Design review of an antibody Fv against a bacterial cytoplasmic protein

The binder covers a surface made of a loop and neighboring helical residues on its target, a cytoplasmic protein from bacteria. The loop presents tyrosines, glycines, a lysine and a leucine, while the helical part adds an aspartate and more aromatic rings. All structures and outcomes described here are computed predictions, not experimental measurements.

Target sequence: MEDLVPDPRYLLRLAKTTMPYGKYLGTLLVDLPEPYLVWMRQKGFPAGELGAMLQCIYEVKVNGLEYLFDPLRRR

Starting Fv: VH: QVQLPESGPRLVKPSETLSLTCSVSGESISSSNDVWTWIRQHPGKGLEWIGNIRYTGRTHYSPSLKTRLTISIDTSKNQFYLRLNSATAADTAVYYCARNRTPDDDPGGKAIYMDVWGQGTTVTVSS VL: DIVMTQSPLSLPVTPGEPASISCRSSQSLQYEESLLYLDWYLQKPGQSPQLLIYLASKRASGVPDRFSGSGSGTYFTLKISRVEAEDVGVYYCMQNRKLPLTFGQGTKVEIK

This is the structural model for those sequences.
């Protein structure tokens, strides 16, 4: 999937995925603080699918594309 | 030294609201490395995680208590709170607050543990 | 919810002898190859719980090296190589792999 324009199905998956461990256990990936994502980018995102998702969210946030999640965040 | 004294009424009548305060001393409650946590211990049973709150106000609740539970925080008072509505005898327990922490040099937060606990406060729910 | 089951629930010990407590989880506590989200706590009589072991095998600051943890997947063990009188209390395992966080029932360690 391309980093800047995710597949709509992947976008939905990003909006529903939570952190699987650590201090943000249970927090939606889209709700992770940007400084945390910046740190991960500098140190390297985790391996595997989680890392790919986090990288995509980082790119969405730094490119001002968070509005793509707005219709998916209905509570 | 970080301390987490709990306070609140020791006796609560059934159907009333159980309300407790955790006062954080020795550090600021406003830390991205900390998750402020409520745990309770039932007589003769064991420890039960109730829920947590971050300084931003974000919470996670135990599903078994979620419909009756509110955890809140006041960063200006360096305190966080437990409110449990519609108390029953099953809510009789010792209530602890605890600091769930990751090291400052690991913003990735892979290590997280409850390294500081309050002294505990006993709440009895009885007519 | 991940159910945590400890064994034994009561463990009478003689000072100087080894002791072992097991903890089983209803789901794997492993993330990636090496992260095992299982902690051990000790609650001494009249005290709040205190952290002993995190990530299954890492001792918390100030915890004597007679305490060791091991395990994988769904089965974990806390060992005390030589029990001392100050080690009495109730030992709890806890998982922090998934919310809600859940504890074992506790193992009461007491002097015979």
């Amino acid at each position: 999937m391309e980093d800047l324009v995710p597949d709509p199905r992947y976008l939905l998956r990003l909006a529903k995925t939570t952190m699987p461990y650590g201090k943000y256990l249970g927090t939606l990936l889209v709700d992770l603080p940007e400084p945390y994502l910046v740190w991960m980018r500098q140190k390297g995102f985790p391996a595997g699918e989680l890392g790919a998702m986090l990288q995509c969210i980082y790119e969405v946030k730094v490119n001002g594309l968070e509005y793509l999640f707005d219709p998916l965040r209905r509570r | 030294q970080v301390q987490l004294p709990e306070s609140g009424p020791r006796l609560v009548k059934p159907s009333e609201t159980l309300s407790l305060t955790c006062s954080v001393s020795g550090e600021s409650i406003s830390s991205s490395n900390d998750v402020w946590t409520w745990i309770r211990q039932h007589p003769g049973k064991g420890l039960e995680w109730i829920g947590n709150i971050r300084y931003t106000g974000r919470t996670h609740y135990s599903p078994s208590l979620k419909t009756r539970l509110t955890i809140s925080i006041d960063t200006s008072k360096n305190q966080f709170y437990l409110r449990l509505n519609s108390a029953t005898a099953a809510d009789t327990a010792v209530y602890y607050c605890a600091r769930n922490r990751t090291p400052d040099d690991d913003p990735g937060g892979k290590a997280i543990y409850m390294d500081v606990w309050g002294q505990g406060t006993t709440v009895t729910v009885s007519s | 919810d991940i159910v945590m089951t400890q064994s034994p629930l009561s463990l009478p010990v003689t000072p100087g002898e080894p002791a072992s407590i097991s903890c089983r989880s209803s789901q794997s506590l492993q993330y990636e190859e090496s992260l095992l989200y299982l902690d051990w706590y000790l609650q001494k009589p009249g005290q709040s719980p205190q952290l002993l072991i995190y990530l299954a095998s890492k001792r918390a600051s100030g915890v004597p090296d007679r305490f060791s943890g091991s395990g994988s997947g769904t089965y974990f063990t806390l060992k005390i190589s030589r029990v001392e009188a100050e080690d009495v209390g109730v030992y709890y395992c806890m998982q922090n792999r998934k919310l809600p966080l859940t504890f074992g029932q506790g193992t009461k360690v007491e002097i015979k």

Numbering runs sequentially along each chain, without an antibody scheme. At the start, the light chain meets target P20, Y21 and L25, while the heavy chain surrounds target K23 and reaches D31, Y36 and W39. Each round mutates the reference, meaning the best design so far, and is judged against it.

In round 1, heavy-chain R54N with N100R is predicted to favor binding to the target. In CDR-H2, R54 hydrogen-bonds to the target K23 backbone and rests against Y24, whereas N54 only grazes Y24. In CDR-H3, R100 brushes target G22 and L25, where N100 has no steady contact. Heavy-chain S32 and V35 gain contacts with target K23, as does heavy-chain H60 with target T27, while heavy-chain P107, G108 and G109 lose their holds on target W39, Y36 and K23. The grip seems to shift toward CDR-H1, though neither mutation can be credited alone. Both enter the reference.

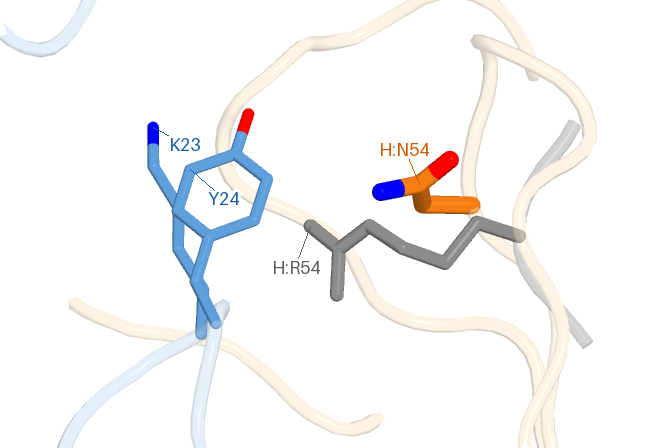
Heavy-chain R54N beside target K23 and Y24, with the old side chain in gray, the new one in orange and target residues in blue. Dashes in these pictures mark polar contacts in a single prediction; the text goes by what most predictions agree on, which may be fewer bonds.

In round 2, the binder with heavy-chain V35Q is predicted to underperform the reference by a wide margin. V35, in CDR-H1, lies against target K23, and with glutamine the Fv has no reliable placement. A longer, polar side chain probably fits this close contact poorly, and valine stays.

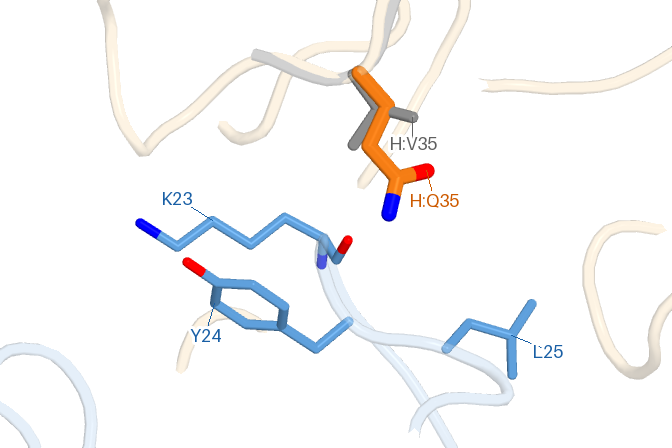
Heavy-chain V35Q laid onto the earlier design's pose, near target K23, Y24 and L25.

In round 3, heavy-chain N33Y makes for a worse binder in the prediction. This CDR-H1 asparagine hydrogen-bonds to target K23, whereas tyrosine only skims K23, Y24 and P35. The bond from the heavy-chain S32 backbone to target K23 also goes. The ring appears to displace a polar contact without offering useful packing, and it is not kept.

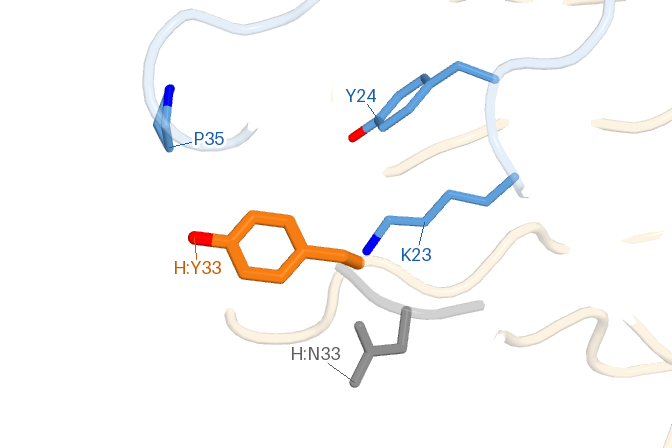
Heavy-chain N33Y with target K23, Y24 and P35.

Round 4 substitutes light-chain L99F, and its computed standing is far below the reference. Leucine in CDR-L3 nestles against target L25, but the phenylalanine variant yields no dependable complex. Since both side chains are hydrophobic, the ring's size or shape is the likely difficulty. Leucine remains.

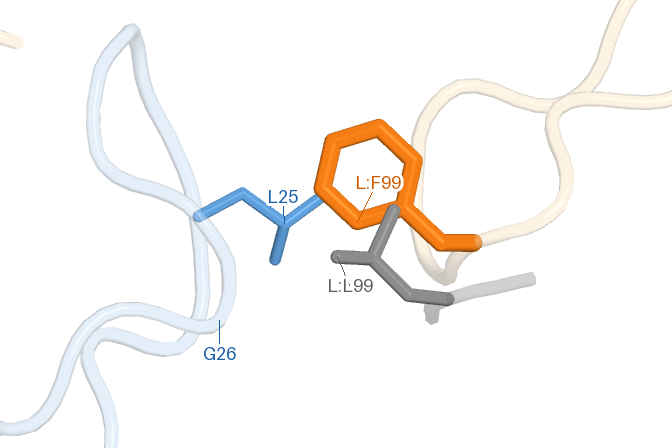
Light-chain L99F with target L25 and G26.

In round 5, heavy-chain K110W is predicted to be strongly unfavorable for binding. K110, in CDR-H3, lies against target Y21, and with tryptophan the binding geometry becomes uncertain. A flexible lysine may follow the tyrosine ring in a way that a bulky indole cannot. The mutation is dropped.

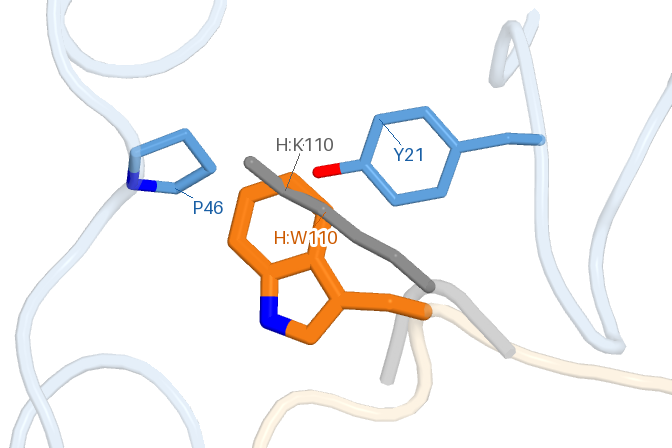
Heavy-chain K110W with target Y21 and P46.

With light-chain Y37F and K98N included in round 6, the binder is expected to fall far short of the reference. Y37 in CDR-L1 sits against target Y21, and K98 in CDR-L3 lightly meets target L25. Removing the hydroxyl and the positive charge together leaves no convincing bound arrangement. Either loss could be responsible, and neither mutation is kept.

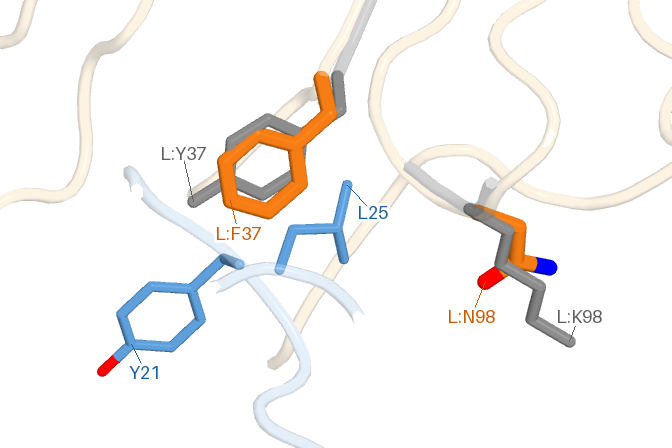
Light-chain Y37F and K98N with target Y21 and L25.

In round 7, heavy-chain R58H with G109I is predicted to disfavor binding. R58, in CDR-H2, forms a salt bridge with target D31, while the shorter, mostly neutral histidine only just reaches T27 and D31. In CDR-H3, isoleucine gives up glycine's faint contacts with target Y21, G22 and W39. The missing salt bridge is a plausible cause, but the pairing prevents a firm assignment. The reference stands.

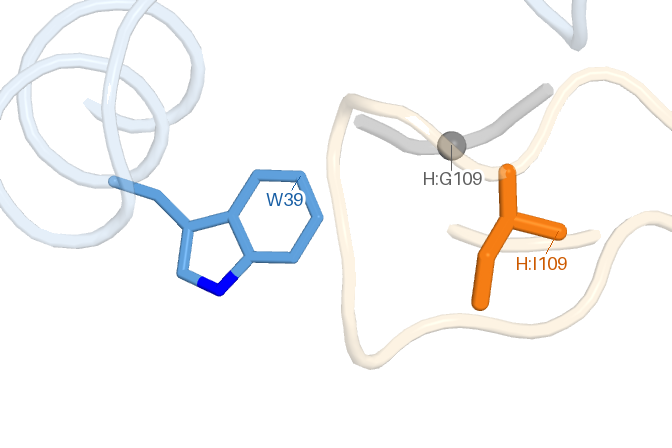
Heavy-chain G109I with target W39.

In round 8, the binder with heavy-chain I112A is predicted to outbind the reference. Alanine keeps this CDR-H3 position seated on target G22 and K23, and the contacts change in CDR-H1. The heavy-chain S32 backbone gains a hydrogen bond to target Y24, heavy-chain V35 now meets that tyrosine too, and heavy-chain N33 bonds to target K23 through its backbone instead of its side chain. Less bulk probably lets the target loop settle closer. I112A joins the reference.

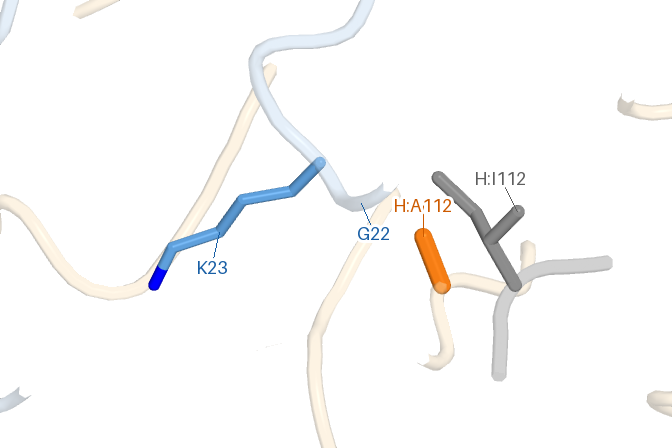
Heavy-chain I112A with target G22 and K23.

In round 9, heavy-chain A111P makes for a much worse predicted binder. This CDR-H3 alanine grazes target G22 and K23, and proline retains only the G22 contact. Heavy-chain K110 gains a backbone hydrogen bond with target G22, while heavy-chain S32 loses its bond to target K23. That exchange hardly explains so large a drop, which may instead reflect proline constraining the loop. Alanine stays.

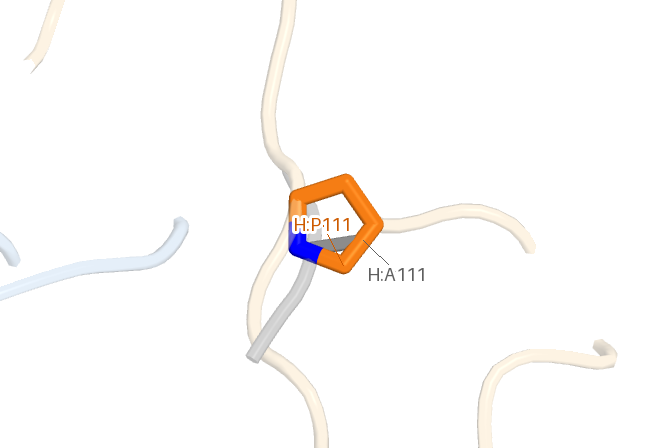
Close-up of heavy-chain A111P.

Round 10 substitutes heavy-chain A112L, which is computed to stand far below the reference. Alanine fits against target G22 and K23, whereas the leucine variant cannot be placed with confidence. Together with the isoleucine comparison, this suggests there is little room here. A112 is retained.

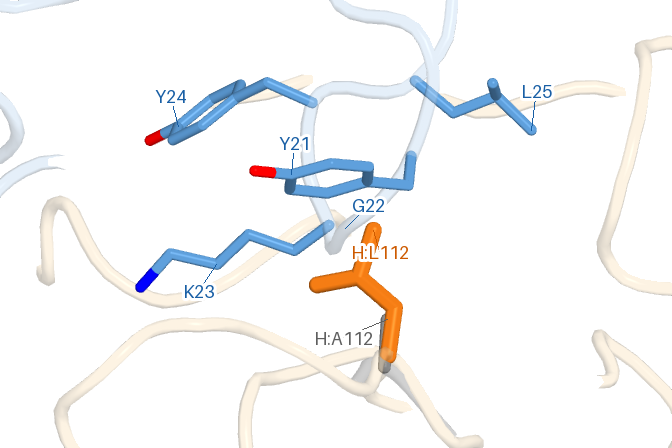
Heavy-chain A112L laid onto the earlier design's pose, with target Y21 through L25.

In round 11, heavy-chain K110E with A112T is predicted to be strongly unfavorable for binding. E110 still lies against target Y21, and T112 against target G22 and K23. However, the CDR-H1 contact changes of round 8 are reversed, even as the heavy-chain G108 backbone regains its bond to target Y36. Branched threonine may crowd the loop as isoleucine seems to, but the charge reversal could also matter. Both are discarded.

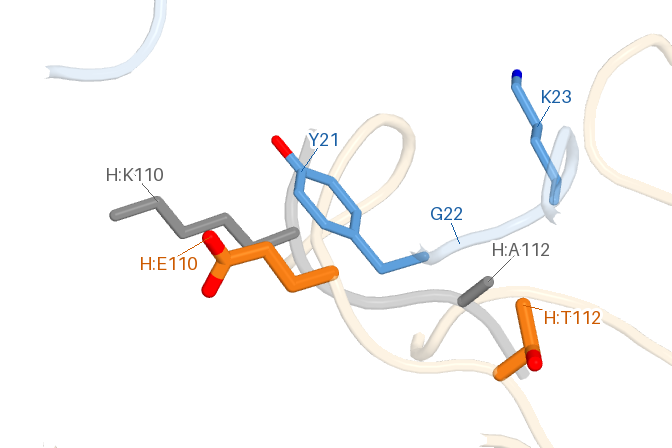
Heavy-chain A112T and K110E with target Y21, G22 and K23.

With light-chain N96L included in round 12, the binder is expected to track the reference closely. Either side chain at this CDR-L3 position makes only glancing contact with target L25. Hydrogen bonds from heavy-chain S32 to target K23 and from heavy-chain R100 to target G22 disappear, suggesting that neither is indispensable. The reference is unchanged.

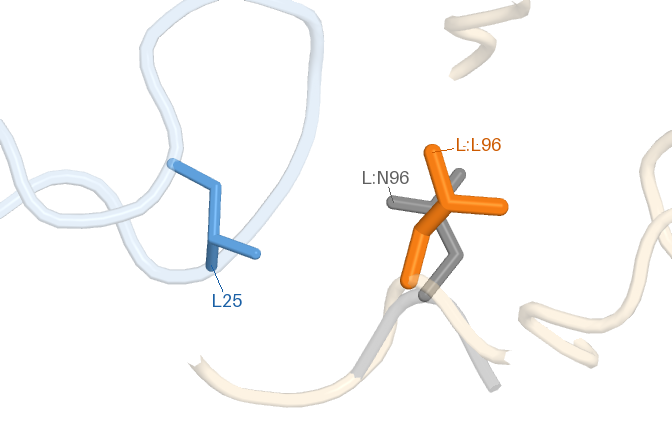
Light-chain N96L with target L25.

In round 13, heavy-chain P107L with A111P is predicted to disfavor binding heavily. In the reference, these CDR-H3 residues make slight contacts, P107 with target K43 and G44, and A111 with target G22 and K23. The variant has no trustworthy pose. A111P alone already causes a large drop, so the effect of P107L is unresolved. Neither is carried forward.

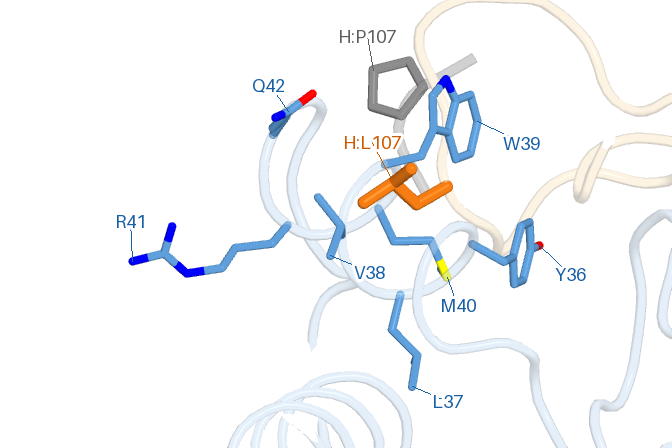
Heavy-chain P107L laid onto the earlier design's pose, with target Y36 through Q42.

In round 14, the binder with heavy-chain R100W matches the reference in predicted binding. Arginine here hydrogen-bonds to the backbone of target G22 and K23 and leans on K23, and tryptophan does the same. Both offer an NH donor on a large side chain, so positive charge seems unnecessary. Arginine stays.

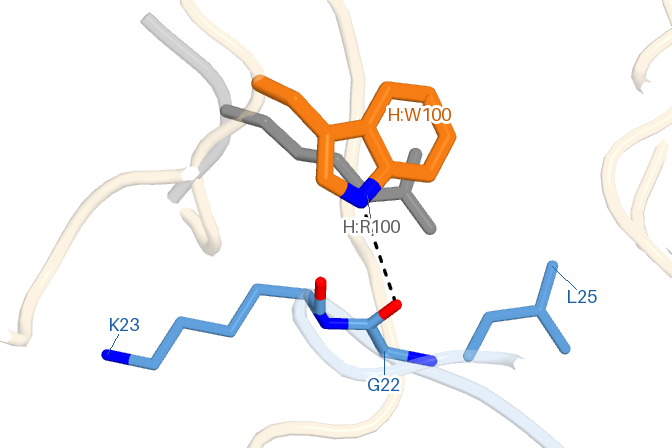
Heavy-chain R100W with target G22, K23 and L25.

In round 15, heavy-chain V35I with T102L makes for a worse binder as modelled. I35 keeps valine's contacts with target K23 and Y24, while L102 in CDR-H3 adds target K23 to threonine's contact with W39. Heavy-chain R100 loses its bond to the target K23 backbone. Extra bulk may crowd the lysine, though the two mutations cannot be separated. Neither is kept.

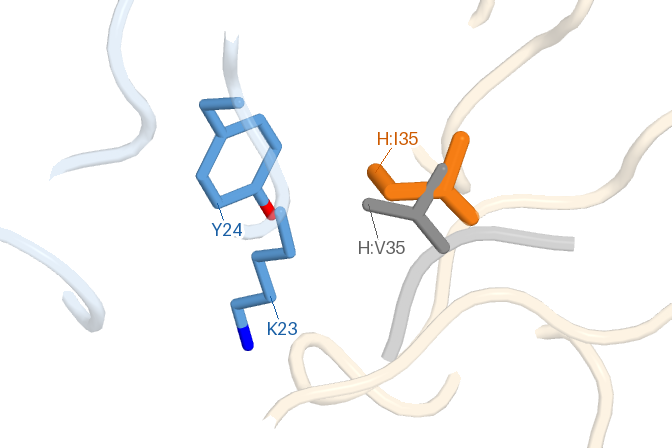
Heavy-chain V35I with target K23 and Y24.

Round 16 substitutes heavy-chain N33D, which is predicted to outperform the reference. Aspartate preserves this position's backbone hydrogen bond to target K23, and heavy-chain K110 gains a backbone-to-backbone bond with target G22. That bond also appears with A111P, so it does not guarantee a gain. A negative charge near target K23 may help, although no salt bridge is seen. N33D is kept.

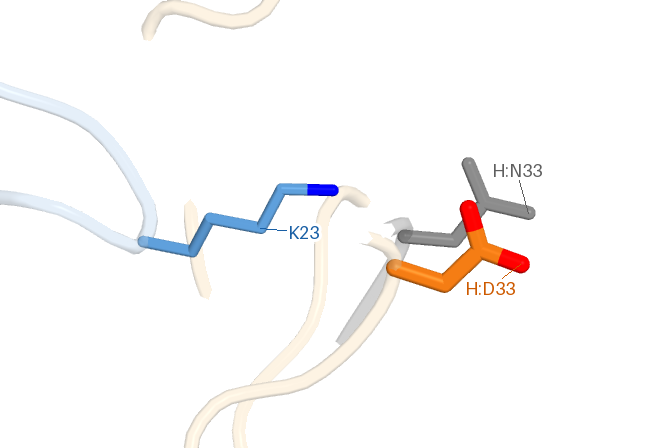
Heavy-chain N33D with target K23.

The best design overall carries heavy-chain N33D, R54N, N100R and I112A, with the light chain unchanged. It is predicted to bind far better than the start, through a confidently modelled interface.

Final Fv: VH: QVQLPESGPRLVKPSETLSLTCSVSGESISSSDDVWTWIRQHPGKGLEWIGNINYTGRTHYSPSLKTRLTISIDTSKNQFYLRLNSATAADTAVYYCARRRTPDDDPGGKAAYMDVWGQGTTVTVSS VL: DIVMTQSPLSLPVTPGEPASISCRSSQSLQYEESLLYLDWYLQKPGQSPQLLIYLASKRASGVPDRFSGSGSGTYFTLKISRVEAEDVGVYYCMQNRKLPLTFGQGTKVEIK

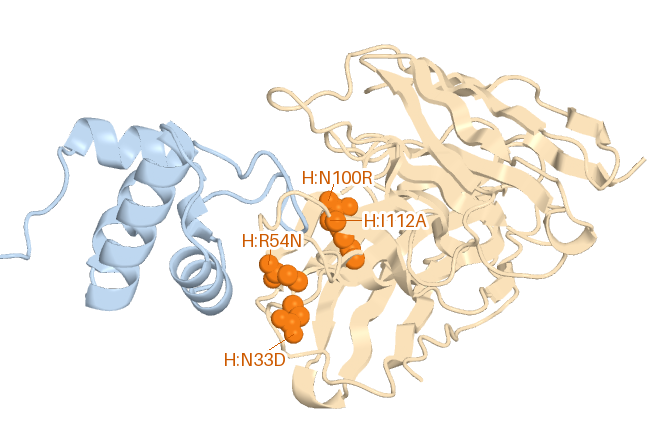
The whole final complex, with the target in pale blue, the binder in pale orange and side chains that differ from the start as orange spheres.

On this target, the predictions favor a close fit around the loop from P20 to T27, centered on G22, K23 and Y24 and rich in backbone hydrogen bonds. On the heavy chain, they favor a small alanine at 112, a compact valine at 35, aspartate at 33 beside the backbone bonds of S32, and a large hydrogen-bond donor, arginine or tryptophan, at 100.

Around that center, the favored design holds target Y21 with heavy-chain K110 and light-chain Y31 and Y37, bonds light-chain R97 to the target P20 backbone, and sets aliphatic light-chain L99 against target L25. Heavy-chain H60 covers target G26 and T27, heavy-chain Y55 and T56 cover target P33, and positively charged heavy-chain R58 pairs with target D31 despite the nearby like charge of target R73.

The predictions argue against large aliphatic residues at heavy-chain 112, glutamine at 35, tyrosine at 33, tryptophan at 110 and proline at 111, and against phenylalanine at light-chain 99. They also suggest preserving heavy-chain R58 and light-chain Y37 and K98, although that evidence comes only from paired mutations.